# Side-chain substitutions in a nanobody against a helix-turn-helix regulator

The target was a helix-turn-helix transcriptional regulator from Eubacteriales, possibly a single domain of the full protein. The site of interest spanned helices near both ends of the chain and a largely looped stretch from its middle, mixing aromatic, aliphatic and charged side chains.

Target sequence: MEFNERLRYLIDCEEIKIKDLAPKLCLSASTLSNYTQGIREPDYDTLRRIADYFGVSIDYLLGHKSPVTDDERQLLALFRSFTPSQRRLLLEQAELLTHYKIKLDD

Starting nanobody sequence: EVQLVESGGGLVQPGGSLTLSCAASGFIFSIYDMAWYRQAPGKKRELVAGINSRGYTHYMDSVKGRFTISRDNAKNSVYLQMNSLRAEDTAVYYCAAFNRADGPYEYWGQGTLVTVSS

Modelled complex:
């Protein structure tokens, strides 16, 4: 997905109108509309405000695939969905693995 | 491997109904946002409906009141109930999955064709 598609998706998820969102991002409604249509691209400060408002990363907004594996991504997404108790349990199990050596490197 | 397999497309008369299904595998379905997109010939793909991991739904204006998205986390499936179909709903419909919290990665199905024609 391109940036404009990702931004449109986020706006639609919140069911907020462009005229109401634009002032919260320090933008005119026409500027924000142009971003959703792919006519213009925001500067870095505006990207940060959009990311902060929707609670998403810049990597998400720009479609930048970080140098992490699918397993790493899924582990992080799962960890973020956990309660504090589940997170602690996961970290404790992961720490135990650091003391357990399997002969996979032979 | 990640797989999204759509089914339920076909030919239907105007005013008719169809239910699209998307069966997911290869990822932890319950923590992903799911969506249906469609693409008509010569047009850009567009978001039809979405349902986030918490069950909140959203729809494009032209389908509100006619289409209903739902998910069943026990069956790793997402559904699109399409009622009161119109000729302009003719498109290939794609199932998509993503986790927007910290990743630009998305998964796509192969698509299922919906044709609304008298």
């Amino acid at each position: 997905m391109e940036f404009n598609e990702r931004l449109r998706y986020l706006i639609d998820c919140e069911e907020i109108k462009i005229k109401d969102l634009a002032p919260k991002l320090c933008l005119s409604a026409s500027t924000l509309s142009n971003y959703t249509q792919g006519i213009r691209e925001p500067d870095y400060d505006t990207l940060r405000r959009i990311a902060d408002y929707f609670g998403v990363s810049i990597d998400y907004l720009l479609g930048h695939k970080s140098p992490v594996t699918d397993d790493e991504r899924q582990l992080l997404a799962l960890f973020r969905s956990f309660t504090p108790s589940q997170r602690r349990l996961l970290l404790e199990q992961a720490e135990l693995l650091t003391h357990y050596k399997i002969k996979l490197d032979d | 491997e990640v797989q999204l397999v759509e089914s339920g497309g076909g030919l239907v008369q105007p005013g008719g109904s169809l239910t699209l299904s998307c069966a997911a595998s290869g990822f932890i379905f319950s923590i992903y946002d799911m969506a249906w997109y469609r693409q008509a010939p010569g047009k850009k793909r567009e978001l039809v409906a979405g349902i986030n991991s918490r069950g909140y739904t959203h729809y494009m204006d032209s389908v509100k009141g006619r289409f209903t998205i739902s998910r069943d986390n026990a069956k790793n499936s997402v559904y699109l109930q399409m009622n009161s179909l119109r000729a302009e709903d003719t498109a290939v419909y794609y199932c998509a999955a993503f986790n927007r919290a910290d990743g630009p990665y998305e998964y796509w199905g192969q698509g299922t064709l919906v044709t609304v024609s008298s």

All structures and binding outcomes here were predicted by computation, and none was measured in an assay. Residues are numbered sequentially along each chain, not by an antibody scheme. Each trial made one substitution in a binding loop (CDR) of the incumbent, the best design up to that point, and was judged against it.

## Trial 1: G103→Q

The substitution G103→Q in CDR3 was predicted to leave the stability of the complex about the same. Glutamine added a polar side chain where there had been none, but neither version of the nanobody could be placed reliably on the target, so there were no contacts to compare. The starting design remained the incumbent.

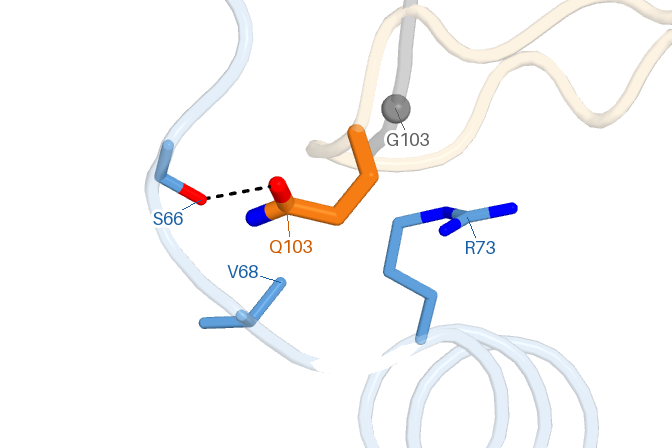
G103→Q, with the old residue in gray, the new side chain in orange and target residues S66, V68 and R73 in blue. The close-ups each come from a single predicted structure, whose polar contacts are dashed; the discussion ignores those that don't recur across predictions.

## Trial 2: R100→P

R100→P, also in CDR3, was predicted to stabilize the complex. The arginine version had no dependable binding geometry, whereas the proline settled against the target's Y9 and Y60. A compact, nonpolar ring probably suited these aromatic side chains better than a long, charged arginine did. This variant became the incumbent.

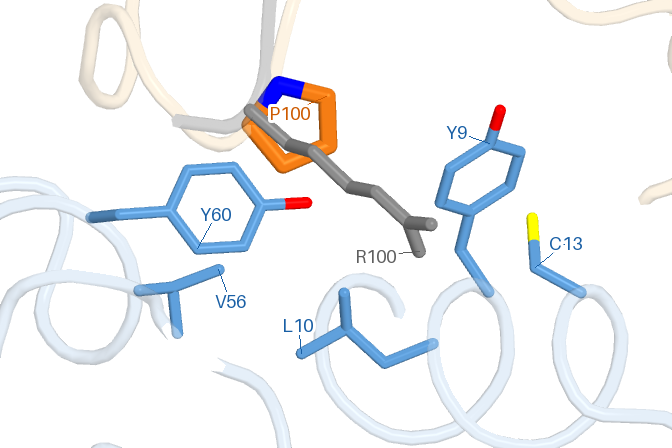
R100→P, shown with target residues Y9, L10, C13, V56 and Y60.

## Trial 3: Y107→G

At the end of CDR3, Y107→G was predicted to destabilize the complex severely. The tyrosine had hydrogen-bonded to the target's D70 and R73, and without it the nanobody's placement became uncertain. Glycine removed both the ring and its hydroxyl and may also have loosened the loop, effects this trial could not separate. The incumbent kept Y107.

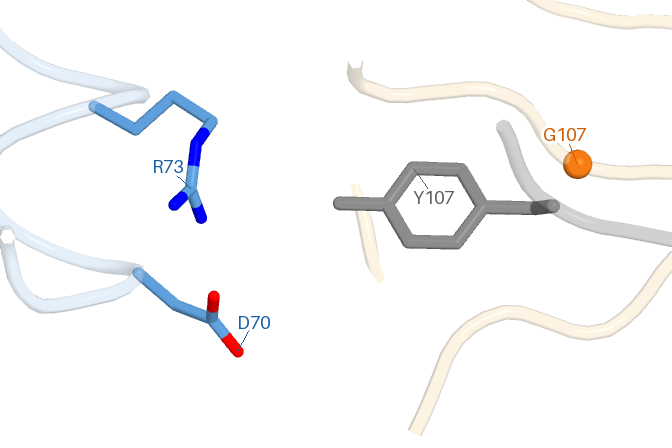
Y107→G beside target residues D70 and R73.

## Trial 4: G103→M

The prediction for G103→M in CDR3 was a destabilized complex. In the incumbent, the glycine only grazed the target's Y60; with methionine, no convincing arrangement emerged. The loop may have needed glycine's small size or backbone freedom, and G103 was retained. Glutamine's neutral result did not contradict this, since it came in a design with no settled geometry to disturb.

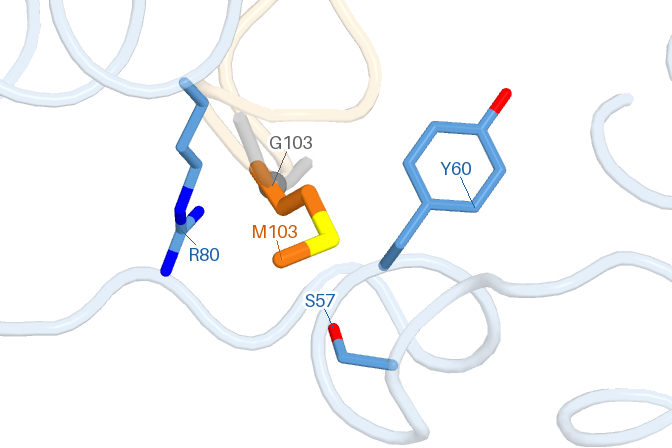
G103→M with the target's S57, Y60 and R80.

## Trial 5: F98→I

Predicted stability was essentially unchanged by F98→I in CDR3. Both side chains rested against the target's M1 and Y9, although the nanobody's H58 lost its packing against Y9 in the variant. Hydrophobic bulk appeared sufficient at position 98, with or without an aromatic ring. As there was no gain, F98 stayed.

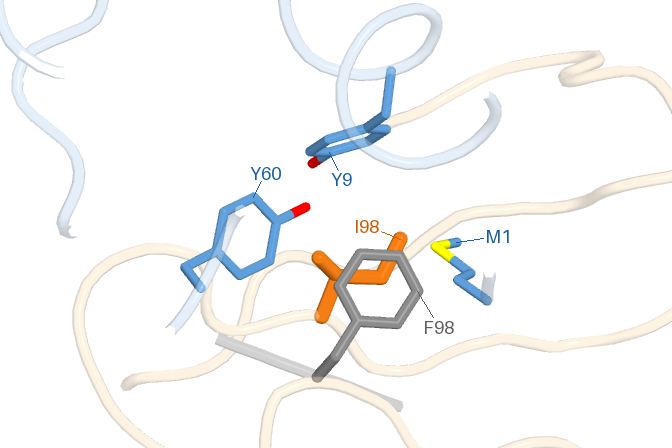
F98→I near target residues M1, Y9 and Y60.

## Trial 6: Y105→R

The CDR3 substitution Y105→R was predicted to destabilize the complex and was not kept. The tyrosine had lain against the target's K65 and R73 and hydrogen-bonded to S66, including its backbone. The arginine variant could not be positioned with confidence. A positive charge was plausibly a poor neighbour for two basic target residues.

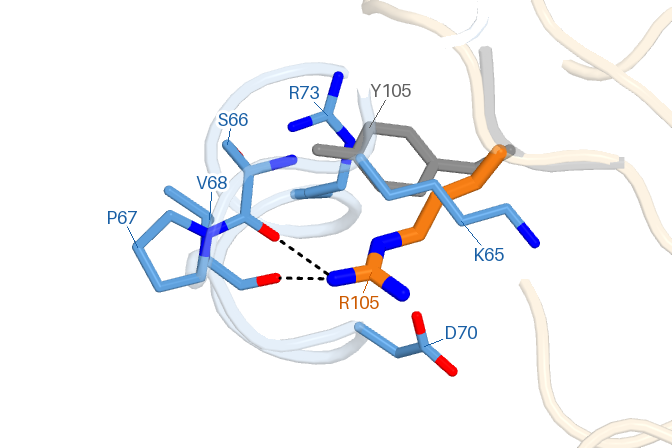
Y105→R, with target residues K65, S66, P67, V68, D70 and R73.

## Trial 7: P100→I

P100→I in CDR3 was predicted neither to stabilize nor to destabilize the complex appreciably. Isoleucine preserved the packing against the target's Y9 and Y60 and also reached V56, while the nanobody's P104 lost contact with target K65. The tie suggested that proline's advantage over arginine came from nonpolar packing more than from its rigid backbone. P100 was carried forward.

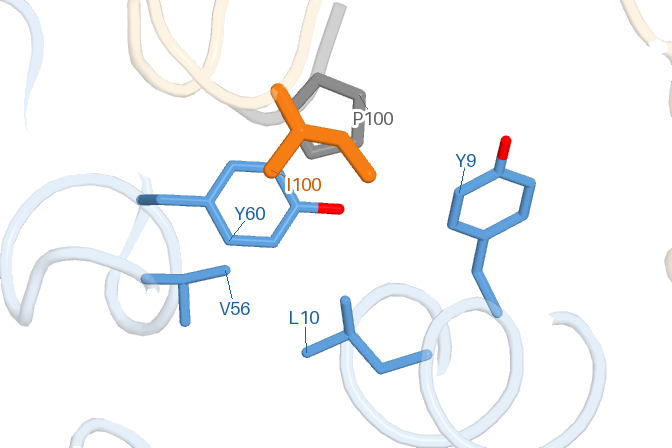
P100→I among target residues Y9, L10, V56 and Y60.

## Trial 8: P104→S

Further along CDR3, P104→S was predicted to destabilize the complex. This proline had nestled against the target's D59, Y60, G63, H64 and K65, and the serine variant had no well-defined position on the target. Being smaller, polar and more flexible, serine probably could not reproduce that broad fit. The incumbent was unchanged.

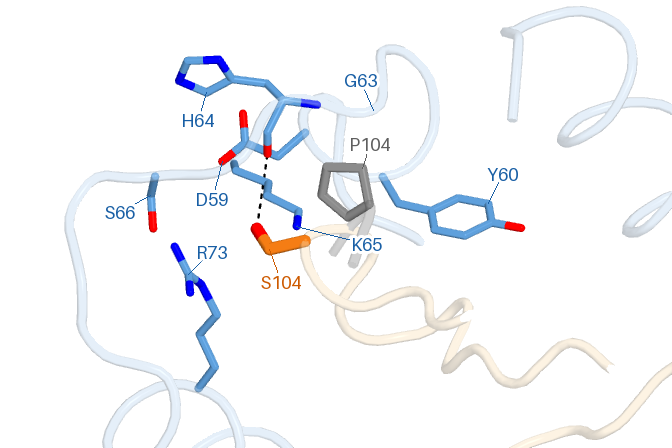
P104→S with target residues D59, Y60, G63, H64, K65, S66 and R73.

## Trial 9: Y105→F

Y105→F, which removed a hydroxyl group from CDR3, was predicted to destabilize the complex. Phenylalanine retained the ring that had packed against the target's K65 and R73, but its side chain could not hydrogen-bond to S66, and the binding geometry became unreliable. Together with the arginine result, this suggested a preference for a ring bearing a polar group. Y105 stayed.

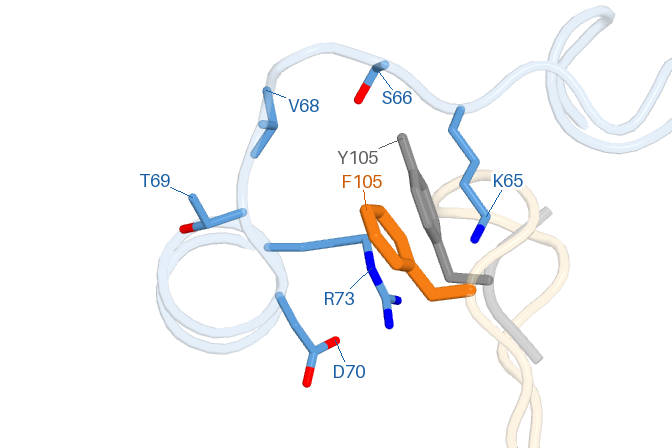
Y105→F alongside the target's K65, S66, V68, T69, D70 and R73.

## Trial 10: I28→A

In CDR1, I28→A made little difference to predicted stability. Isoleucine had packed against the target's Q74 and L78, with a hydrogen bond from its backbone to Q74, whereas alanine only brushed those two residues. The contacts apparently contributed little, a reminder that touching the target does not make a residue essential. The incumbent retained I28.

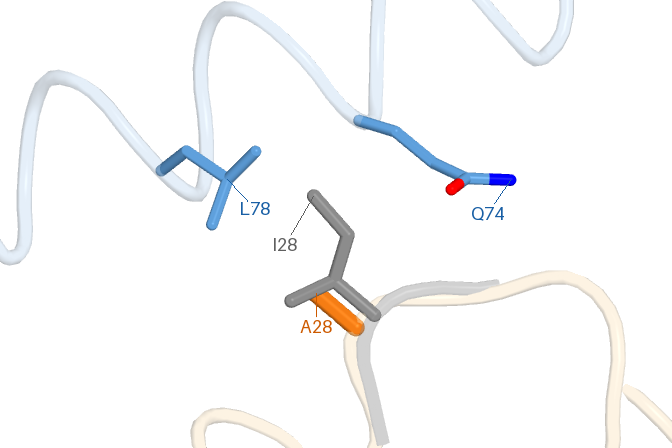
I28→A next to target residues Q74 and L78.

## Trial 11: D33→F

D33→F in CDR1 was predicted to destabilize the complex greatly. The aspartate had both hydrogen-bonded to and packed against the target's Y9, while the phenylalanine variant yielded no trustworthy placement. The bulky ring could not replace that hydrogen bond and may have crowded a tyrosine already contacted by the nanobody's F98 and P100. The substitution was discarded.

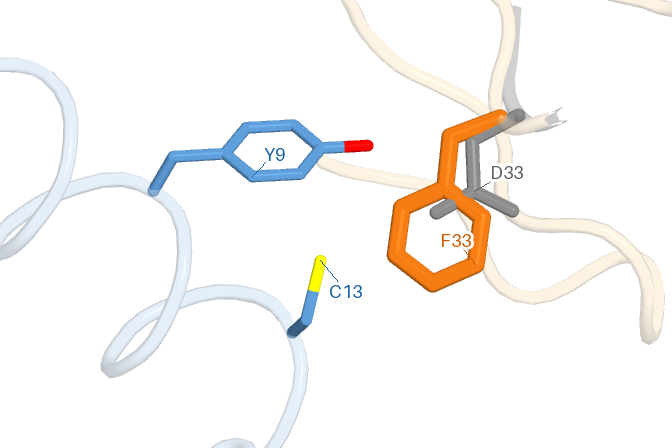
D33→F, shown with target residues Y9 and C13.

## Trial 12: E106→L

E106→L in CDR3 was predicted to stabilize the complex greatly. The glutamate had packed against the target's M1 and formed a salt bridge with R6, yet the leucine made no consistent contact with the target.

The interface also changed elsewhere. In CDR2, N52 and Y56 came to rest against target C13, and R54 gained a salt bridge with target E14. Meanwhile, the nanobody's I28 lost its packing and backbone hydrogen bond with target Q74, and framework residue R45 lost a salt bridge with target E5. Leucine's own contacts did not explain the gain. Removing the glutamate may have let the nanobody shift into a better overall fit. This variant, now carrying R100→P/E106→L, became the incumbent.

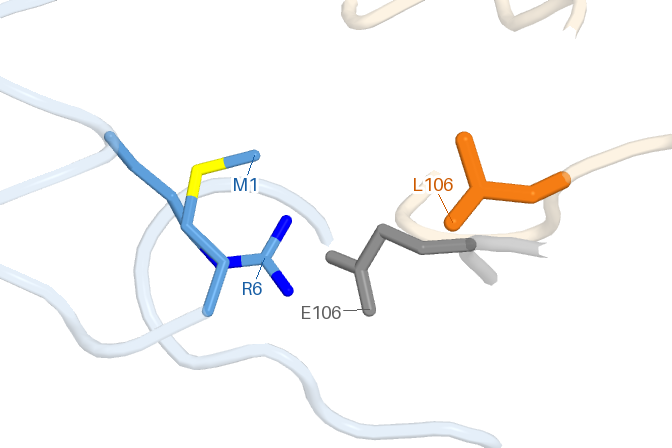
E106→L with the target's M1 and R6.

## Trial 13: Y56→G

The CDR2 substitution Y56→G was predicted to stabilize the complex. The tyrosine had leaned on the target's C13 and E15, whereas glycine made only glancing contact with C13. Reduced contact did not itself account for the improvement, though glycine may have relieved crowding or eased a turn in the loop. The substitution joined the other two in the new incumbent.

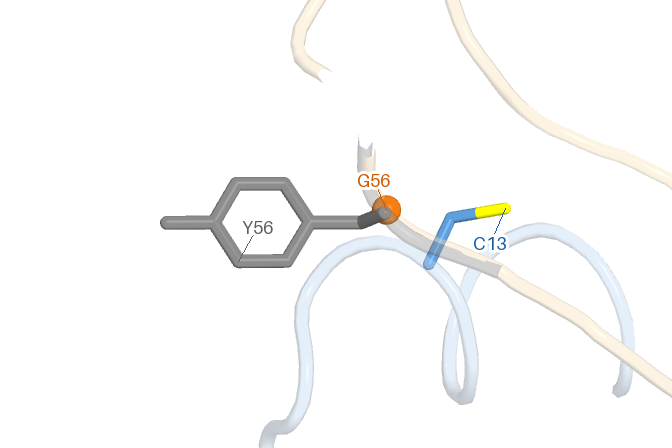
Y56→G near target residue C13, with the old nanobody laid onto the new pose.

## Trial 14: Y105→H

With Y105→H in CDR3, the complex was predicted to be about as stable as before. In this incumbent the tyrosine packed only against the target's R73, and histidine did the same. That fitted a preference for a polar ring, although arginine and phenylalanine had been tested when the position also contacted target K65 and S66, so the comparison was indirect. Y105 was retained.

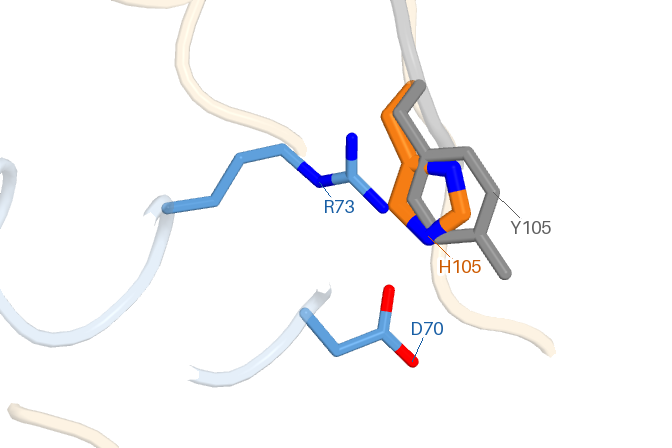
Y105→H beside target residues D70 and R73.

## Trial 15: N99→G

N99→G in CDR3 was predicted to destabilize the complex. Neither residue made much direct contact: asparagine skimmed the target's A77, and glycine its Y60. However, the neighbouring P100 lost its packing against target V56 and its backbone hydrogen bonds with S57, and a hydrogen bond gained between the nanobody's Y107 and target D70 evidently did not compensate. N99 probably helped hold the loop in shape, and it was kept.

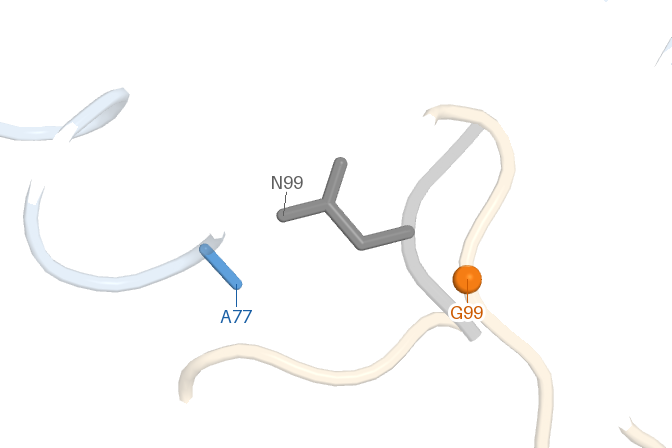
N99→G with target residue A77.

## Trial 16: I31→L

No appreciable change in stability was predicted for I31→L in CDR1. Isoleucine sat against the target's A77 and S81, while leucine reached only S81. This stretch of helix seemed to accept either branched aliphatic side chain. The incumbent kept I31.

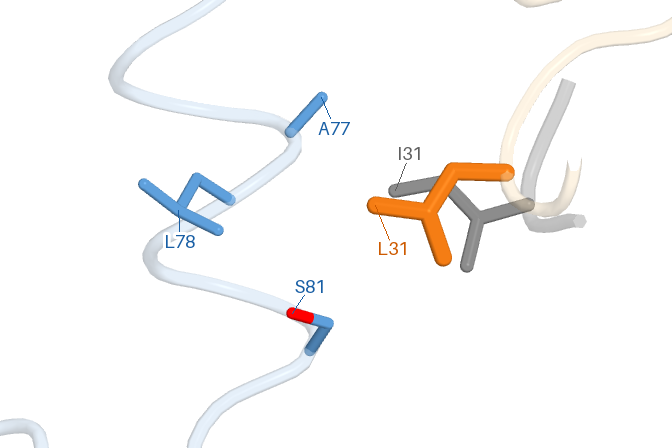
I31→L near the target's A77, L78 and S81.

## Trial 17: D33→E

D33→E, which lengthened an acidic CDR1 side chain by one carbon, was predicted to destabilize the complex. Both residues hydrogen-bonded to the target's Y9, and the nanobody's Y105 even gained packing against target K65 and hydrogen bonds to the backbones of K65 and S66. The contacts therefore left the result unexplained, though the longer chain may have made the same bond with more strain. D33 remained.

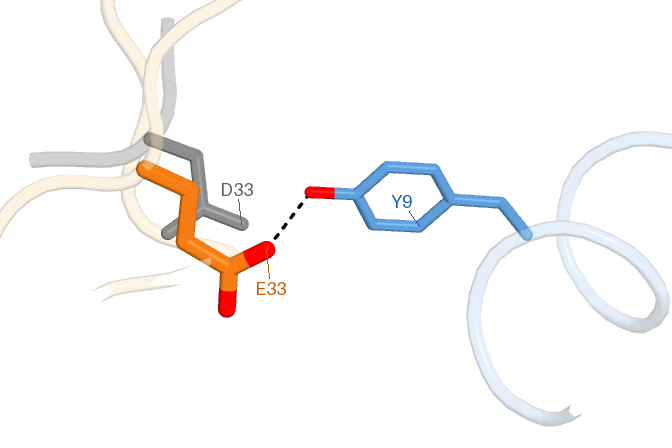
D33→E beside target residue Y9.

## The best design and what the target favored

The best design came from trial 13 and carried Y56→G/R100→P/E106→L. It was predicted to form a far more stable complex than the starting nanobody, and its interface was modelled with moderate confidence.

Final nanobody sequence: EVQLVESGGGLVQPGGSLTLSCAASGFIFSIYDMAWYRQAPGKKRELVAGINSRGGTHYMDSVKGRFTISRDNAKNSVYLQMNSLRAEDTAVYYCAAFNPADGPYLYWGQGTLVTVSS

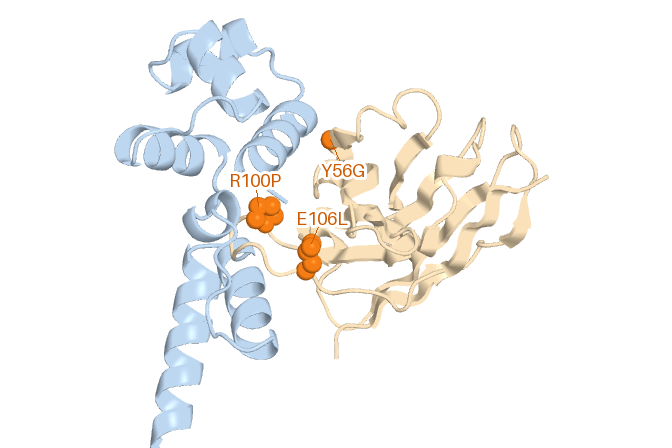
The whole final complex, with the target in pale blue, the nanobody in pale orange and the side chains that differ from the start as orange spheres.

The predictions favored an interface built around the target's Y9 and Y60. On the nanobody, that meant nonpolar residues at 98 (phenylalanine or isoleucine) and 100 (proline or isoleucine), a short aspartate at 33 to hydrogen-bond to Y9, and proline at 104 against Y60 and the adjoining loop. They also favored a polar ring at 105 against target R73 and tyrosine at 107 against target D70, with N99 and G103 probably supporting the shape of CDR3. The final model further paired the nanobody's R54 with target E14, H58 with target D12 and D102 with target R80, but those positions were never varied.

Positions 28 and 31 tolerated the aliphatic alternatives tried, while glycine at 56 and leucine at 106 were preferred despite making less direct contact. The predictions argued against arginine at 100 or 105, phenylalanine at 105, glutamate at 106, larger side chains at 33, methionine at 103, serine at 104, and glycine at 99 or 107.